User: The target is Immunity protein 10 of a Burkholderia polymorphic toxin system: MDFRFFADVATYTVDDGIHVVGFADRDPPISYVILQRGVEDDEQDQALGHDTYYMEVCENGVAGYGGVESVSWRGEMLNIELAPDAAWAEGLGLVTIVVRATDGLEQVKQGLAAIFSGTPTRLRVD

The starting nanobody, numbered sequentially along its chain, is: QVQLVESGGGLVQAGGSLRLSCAVSGRTSGINFMGWFRQAPGKEREFVATIQVSIDLALYADSVKGRFTISRDTAKNMVFLQMNSLKIEDTALYYCAVKLFNNRGFSRSPSAYSYWGQGTQVTVSS

Here is the predicted structure of the unmutated complex.
């Protein structure tokens, strides 16, 4: 199952020791993706091994830790591939975000790098 | 411990407005979302609105979109729910709740929220 939306909002911040990247179609959003990772791994993250990041996707209404196979950002197209065995994704396999937001994209790309650093996720950001 | 105190409930005629407030105190580090849920007699607790605190991403149940607005005051650790165009079906006990970053559930699910207020009653009459 695939999910696609246009993001007029893209943002990255580090707050209270957490990297937070968000993509949303509008304000208030109908469709969005939130990605989060602690700046320092805690005991719970260590128990998860290499899957230390959190992902939440709407309109599908799913959230969980780990399970991202690849993230590819080329031009305006951001593709996030989910592992077939990521049970939290409930059959969601691909999220495509057409990033129309123009401000702060270099910081957002830095946020994605920070979130997936040291994980098996294949990250390609042009 | 996080403590939550709601205020602002009451009796209002259909079409009227109320503003709910929630004061959040105690150890507030690690807060991911601050949200509002409601429970009518004989029904399960349902999602109303939530806000991701780092990027101020506000999310709404379909039944309240366009009528309710969630906001917060970062300096005072407060979250608000402005309720306009109230309907009889909005009658419920309204709860403020906090979801921590390390909780893995979806932001619209009550089970993902670790701390809850006692609730404030909203009653809408014809």
């Amino acid at each position: 199952m695939d999910f696609r939306f246009f993001a007029d909002v893209a943002t990255y911040t580090v707050d209270d020791g957490i990297h937070v990247v968000g993509f949303a179609d509008r304000d208030p959003p109908i469709s969005y993706v939130i990605l989060q990772r602690g700046v320092e791994d805690d005991e719970q993250d260590q128990a998860l091994g290499h899957d230390t990041y959190y992902m939440e996707v709407c309109e599908n209404g799913v959230a969980g830790y780990g399970g991202v196979e690849s993230v590819s950002w080329r031009g305006e197209m951001l593709n996030i591939e989910l592992a077939p065995d990521a049970a939290w994704a409930e059959g969601l396999g691909l999220v495509t975000i057409v990033v129309r937001a123009t401000d702060g994209l270099e910081q957002v790309k830095q946020g994605l790098a920070a979130i997936f650093s040291g994980t098996p996720t294949r990250l390609r950001v042009d | 411990q996080v403590q939550l105190v709601e205020s602002g409930g009451g009796l209002v005629q259909a079409g009227g407005s109320l503003r709910l407030s929630c004061a959040v105190s105690g150890r507030t580090s690690g807060i991911n979302f601050m949200g509002w849920f409601r429970q009518a007699p004989g029904k399960e607790r349902e999602f109303v609105a939530t806000i991701q605190v780092s990027i101020d991403l506000a999310l709404y149940a379909d039944s309240v979109k366009g009528r309710f607005t969630i906001s917060r005051d970062t300096a005072k650790n407060m979250v608000f729910l402005q309720m306009n165009s109230l309907k009889i079906e909005d009658t419920a006990l309204y709860y403020c709740a906090v979801k921590l970053f390390n909780n893995r559930g979806f932001s619209r699910s009550p089970s993902a929220y670790s701390y809850w207020g006692q609730g404030t009653q909203v009653t809408v009459s014809s």

Expert: All structures and binding outcomes here are computational predictions, not assay results.

User: Tell me whether N32S+M34V+A58P+R104P leaves the nanobody binding better or worse.

Expert: Far better, by prediction, so these mutations carry forward. In CDR2, P58 rests against target P28, which alanine only grazed. S32 gives up a hydrogen bond to target Q36, but binder Q52 gains one. P104 keeps arginine's contact with target Y65, and position 34 stays outside the interface. No single mutation can take the credit.

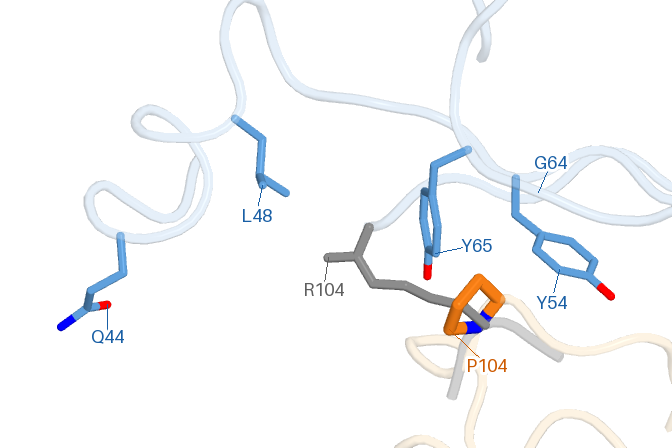
R104P near target G64 and Y65, with the old side chain gray, the new orange and target residues blue. Only one of the repeated predictions is pictured each time, with dashes for its possible hydrogen bonds; some don't hold up in repeat predictions, and the text doesn't count them.

User: Does S54D+L59Y+F101M+P104S bind more tightly than the best design so far?

Expert: No, predicted binding is far weaker, with no reliable pose. Binder S54 hydrogen-bonds to target D15, so an aspartate there may be repelled. Binder F101's packing against target I18 is also at stake.

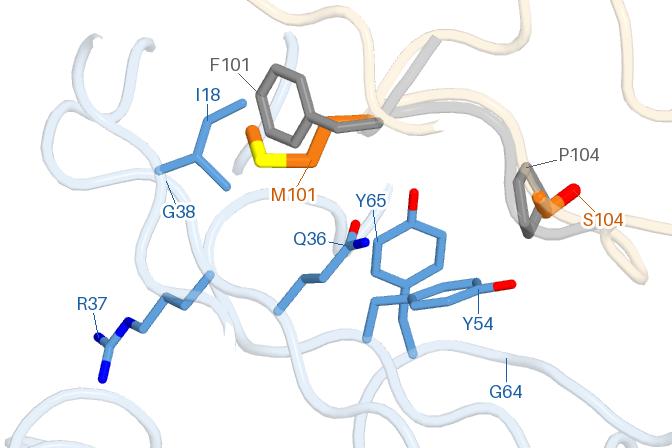
F101M+P104S near target I18, G38 and Y65.

User: Does L57V+G105K+F106Y+S107G help or hurt?

Expert: It hurts badly in the prediction, leaving the placement uncertain. In CDR3, G105 hydrogen-bonds through its backbone to target Y54, while F106 and S107 engage target E56. Glycine at 107 removes a hydroxyl that bonds to that carboxylate, which may contribute.

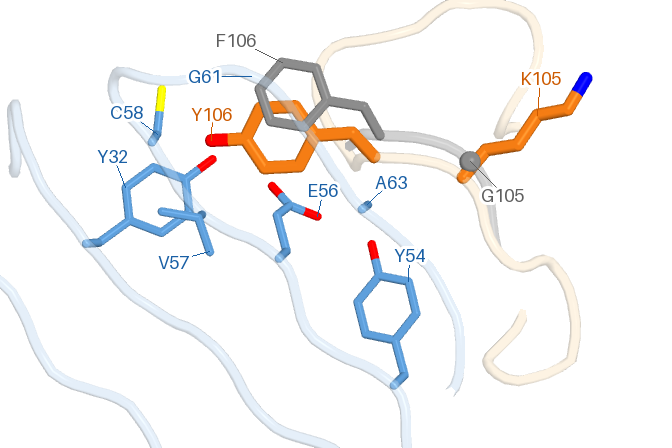
F106Y+G105K laid onto the earlier pose, near target Y54 and E56.

User: Can G30E+I31V+N102S+P104G out-bind the best design so far?

Expert: No, it is predicted to fall far short, without a dependable pose. Binder G30's backbone bonds to target D16, so glutamate might bring like charges together, while glycine at 104 could loosen CDR3 beside target Y65.

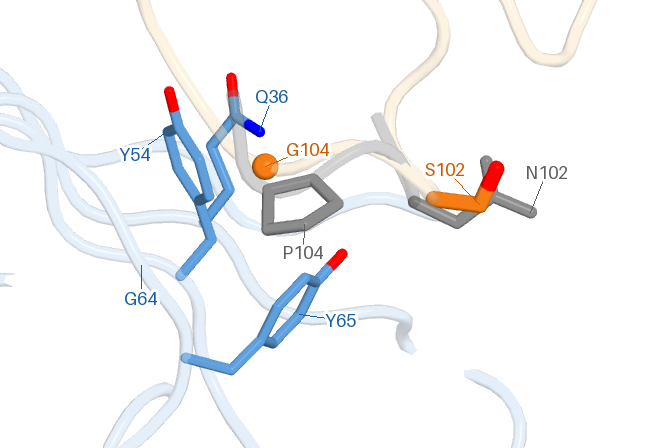
P104G+N102S laid onto the earlier pose, near target G64 and Y65.

User: How does I55L+L57F+F101V+P104S look for binding?

Expert: Promising: predicted binding improves, making this the best design so far. In CDR2, F57 keeps leucine's contacts with target P29 and I34 and also reaches V9, T11, G22 and A24. Its broad ring plausibly suits this surface of small, mostly nonpolar strand residues. L55 stays on target V20, trading T11 for V21 and I34.

In CDR3, V101 adds a backbone hydrogen bond to target Q36, and S104 touches target G64 as well as Y65. The set wins even though binder G30 and Q52 lose their hydrogen bonds.

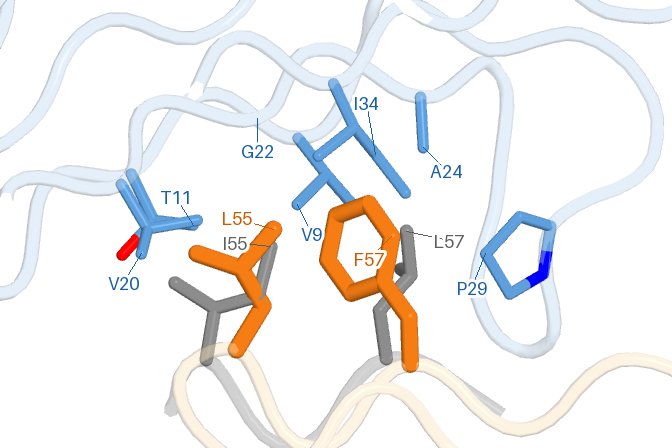
L57F+I55L near target V9, V20, A24 and I34.

User: Tell me whether S29E+L55F+F57W+P58D makes binding better or worse.

Expert: Worse, as modelled. E29 gains contact with target D16 and F55 reaches target T13, but W57 loses target V9 and T11. Binder D58 and Y60 both fail to pack against target P28, suggesting that larger rings and an added charge fit CDR2 less well.

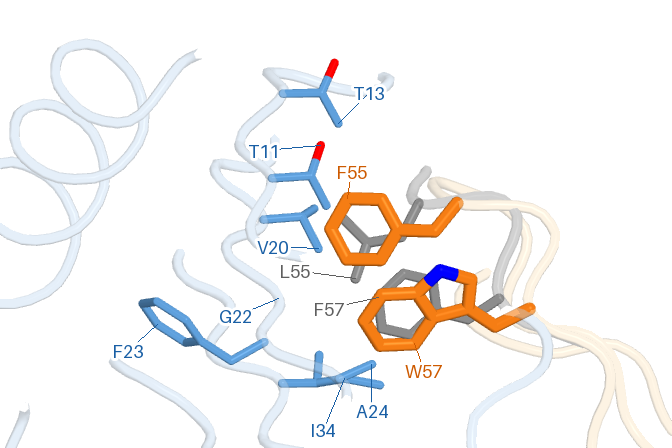
F57W+L55F near target T13, V20 and A24.

User: Does L55G+F57W+L59Y+G105L bind the target more tightly?

Expert: No, computed binding is much weaker, and no trustworthy pose emerges. Glycine at 55 removes the side chain covering target V20, V21 and I34, and leucine at 105 may crowd the backbone bond to target Y54.

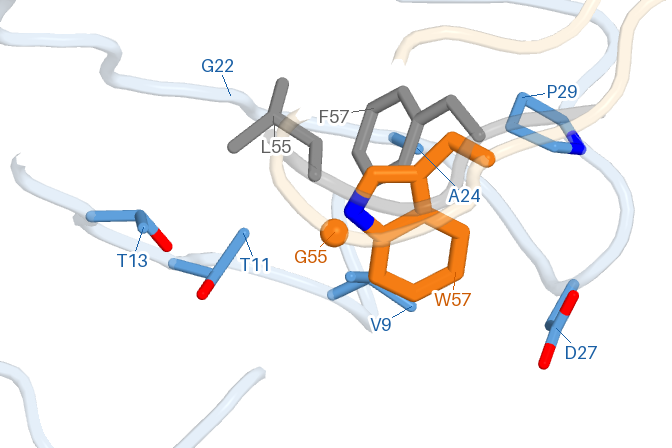
F57W+L55G laid onto the earlier pose, near target T11 and A24.

User: Does S32G+S104Y+G105N+S107G help or hurt?

Expert: It is predicted to hurt greatly. The new contacts are too uncertain to read, but this step again replaces binder G105 and S107, possibly disrupting their hydrogen bonds to target Y54 and E56.

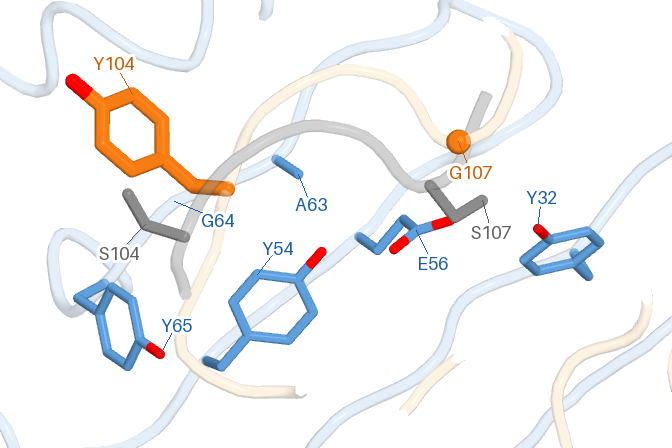
S104Y+S107G near target E56 and Y65.

User: Can G30F+S32D+F57L+N102S out-bind the best design so far?

Expert: No, it falls far short in the prediction. L57 retains only target P29 and I34 from the ring's wide patch, and S102 loses asparagine's hold on target Q44. In CDR1, F30 gains packing with target D16 and I18, and D32 bonds to target Q36, apparently without compensating.

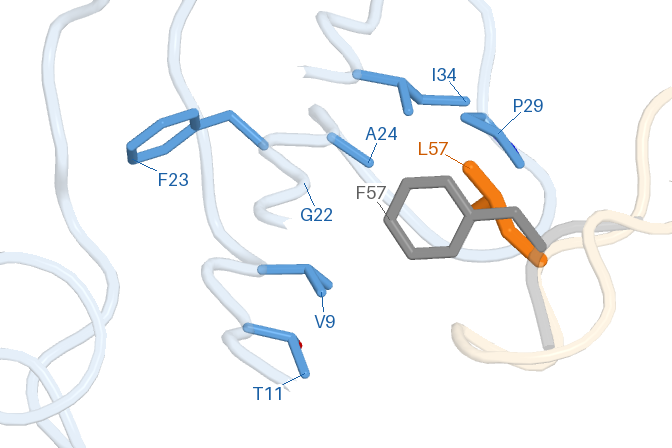
F57L near target V9, P29 and I34.

User: How does L55I+F57L+N103S+S104R look for binding?

Expert: Poor; modelled binding deteriorates sharply. Leucine at 57 again covers less of the strands, I55 trades target V21 and I34 for T11, and R104 loses target G64. Binder S54, K99 and V101 also shed hydrogen bonds, though Q52 regains one.

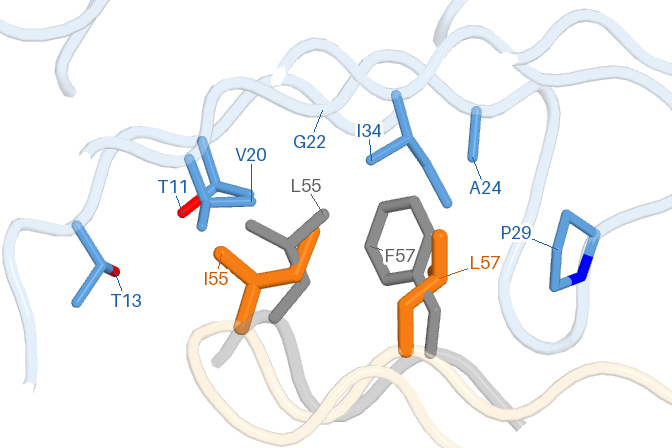
F57L+L55I near target T11, V20 and I34.

User: Tell me whether F57L+P58T+V101R+S104R leaves binding better or worse.

Expert: Far worse, by prediction. R101 forms salt bridges with target D42 and D45, but L57 covers less than the ring, T58 only brushes target P28, and R104 has no lasting contact. Salt bridges carry a cost in stripping water from charges, so they may not repay the lost packing.

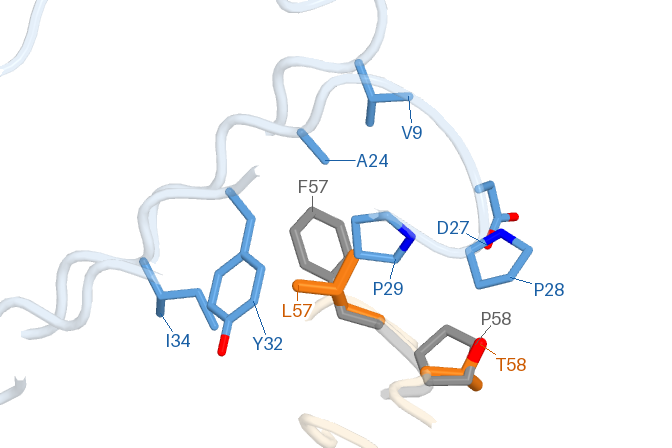
F57L+P58T near target P28, P29 and I34.

User: Does F57S+N102F+S104R+S107Y bind more tightly than the best design so far?

Expert: No, binding is expected to be far weaker, with no settled pose. Serine at 57 is probably too small and polar for the patch around target V9, and tyrosine at 107 may be too bulky to reproduce serine's bonds to target E56.

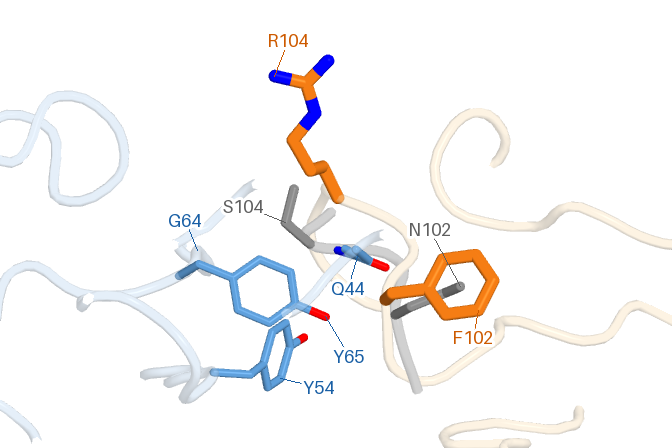
S104R+N102F laid onto the earlier pose, near target Q44 and Y65.

User: Does S29I+S54G+S104D+S107T help or hurt?

Expert: It hurts predicted binding severely. G54 loses packing with target V20, and D104 loses target G64. T107 still hydrogen-bonds to target E56 but lacks serine's backbone bond, and binder V101 loses its own to target Q36. These small losses may add up, though none clearly explains so large a drop.

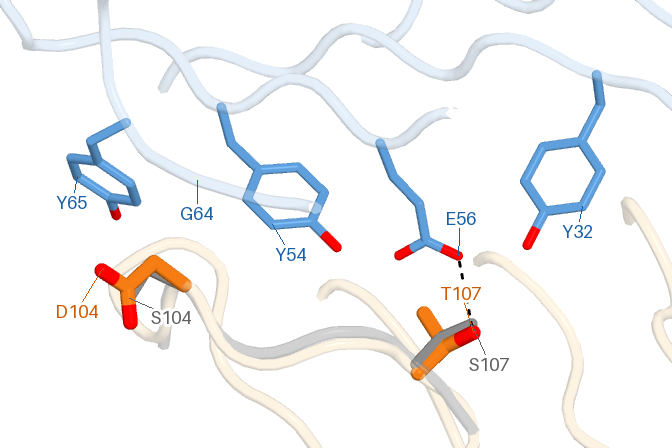
S104D+S107T near target E56, G64 and Y65.

User: Can S29G+S54I+N103T+F106P out-bind the best design so far?

Expert: No, computed binding falls far short, and the pose shifts. Where F106 lies against target E56, G61 and A63, proline merely skims G61. I54 has no hydroxyl to offer target D15, and binder F57 slips off target V9 and T11.

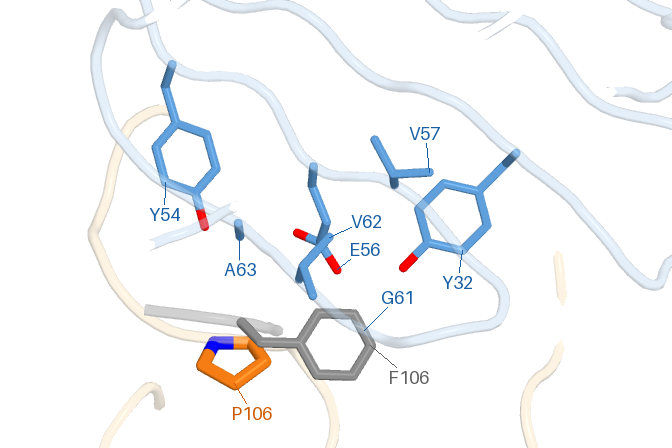
F106P near target E56, G61 and A63.

User: How does F57L+L59P+N102D+S107N look for binding?

Expert: Very poor in the prediction, with no credible placement. Besides removing the ring at 57, this step puts proline where L59 meets target P29 and Y32. Proline lacks a backbone NH and could distort that stretch of CDR2.

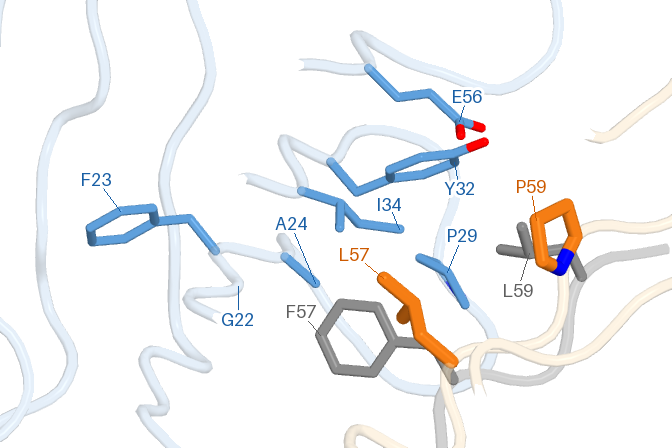
F57L+L59P laid onto the earlier pose, near target P29 and Y32.

User: Tell me whether F33Y+V101Y+S104P+R108L makes binding better or worse.

Expert: Worse, as predicted. Y33 and Y101 gain hydrogen bonds to target E56 and D42, respectively, but give up packing with target I34 and Q36. P104 loses target G64, and binder S107 loses its backbone bond to target E56. The new polar contacts seem a poor exchange.

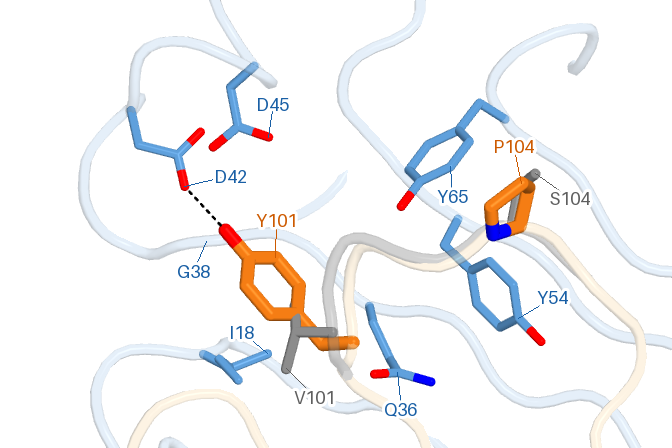
V101Y+S104P near target I18, D42 and Y65.

User: Does F57Y+P58L+G105P+F106Y help or hurt?

Expert: It hurts modelled binding greatly, leaving the pose unresolved. The tyrosines may push hydroxyls into snug packing sites, and proline at 105 could prevent the backbone shape that bonds to target Y54.

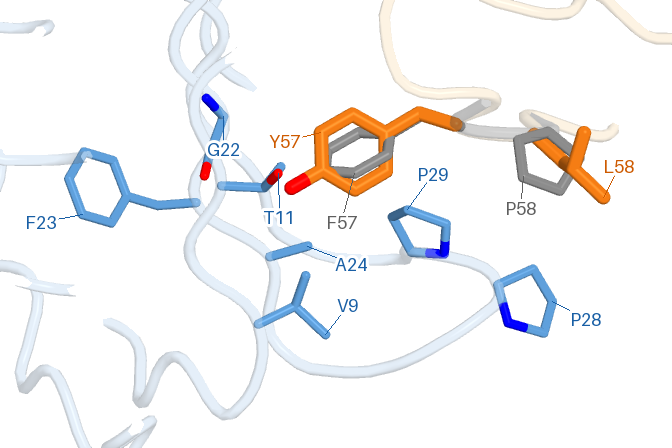
F57Y+P58L laid onto the earlier pose, near target V9, A24 and P28.

User: Which design is best overall?

Expert: The one from step five, predicted to bind far better than the start. It carries N32S+M34V+I55L+L57F+A58P+F101V+R104S: QVQLVESGGGLVQAGGSLRLSCAVSGRTSGISFVGWFRQAPGKEREFVATIQVSLDFPLYADSVKGRFTISRDTAKNMVFLQMNSLKIEDTALYYCAVKLVNNSGFSRSPSAYSYWGQGTQVTVSS

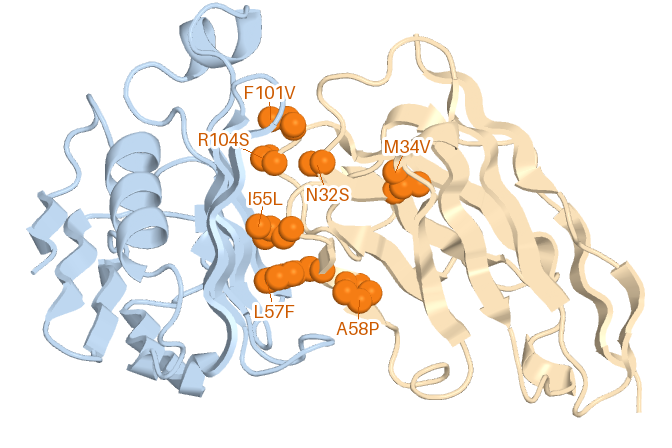
The final complex, target pale blue and binder pale orange, with side chains changed from the start as orange spheres.

User: What does this target want from a binder?

Expert: The predictions favor a closely fitted, nonpolar CDR2: phenylalanine at 57 over target V9, A24 and I34, leucine at 55 on target V20, proline at 58 against target P28, and leucine at 59 by target P29 and Y32. Serine at 54 adds a hydroxyl for target D15.

In CDR3, they favor compact residues that make backbone hydrogen bonds: V101 to target Q36 and Y65, N102 to target Q44 and Y65, G105 to target Y54, and S107 to target E56. Binder F106 supplies a ring over target G61 and A63.

They disfavor replacing binder F57, altering G105 through S107, or trading packing for new polar contacts. Because the mutations always come in groups, each single-position preference remains an inference.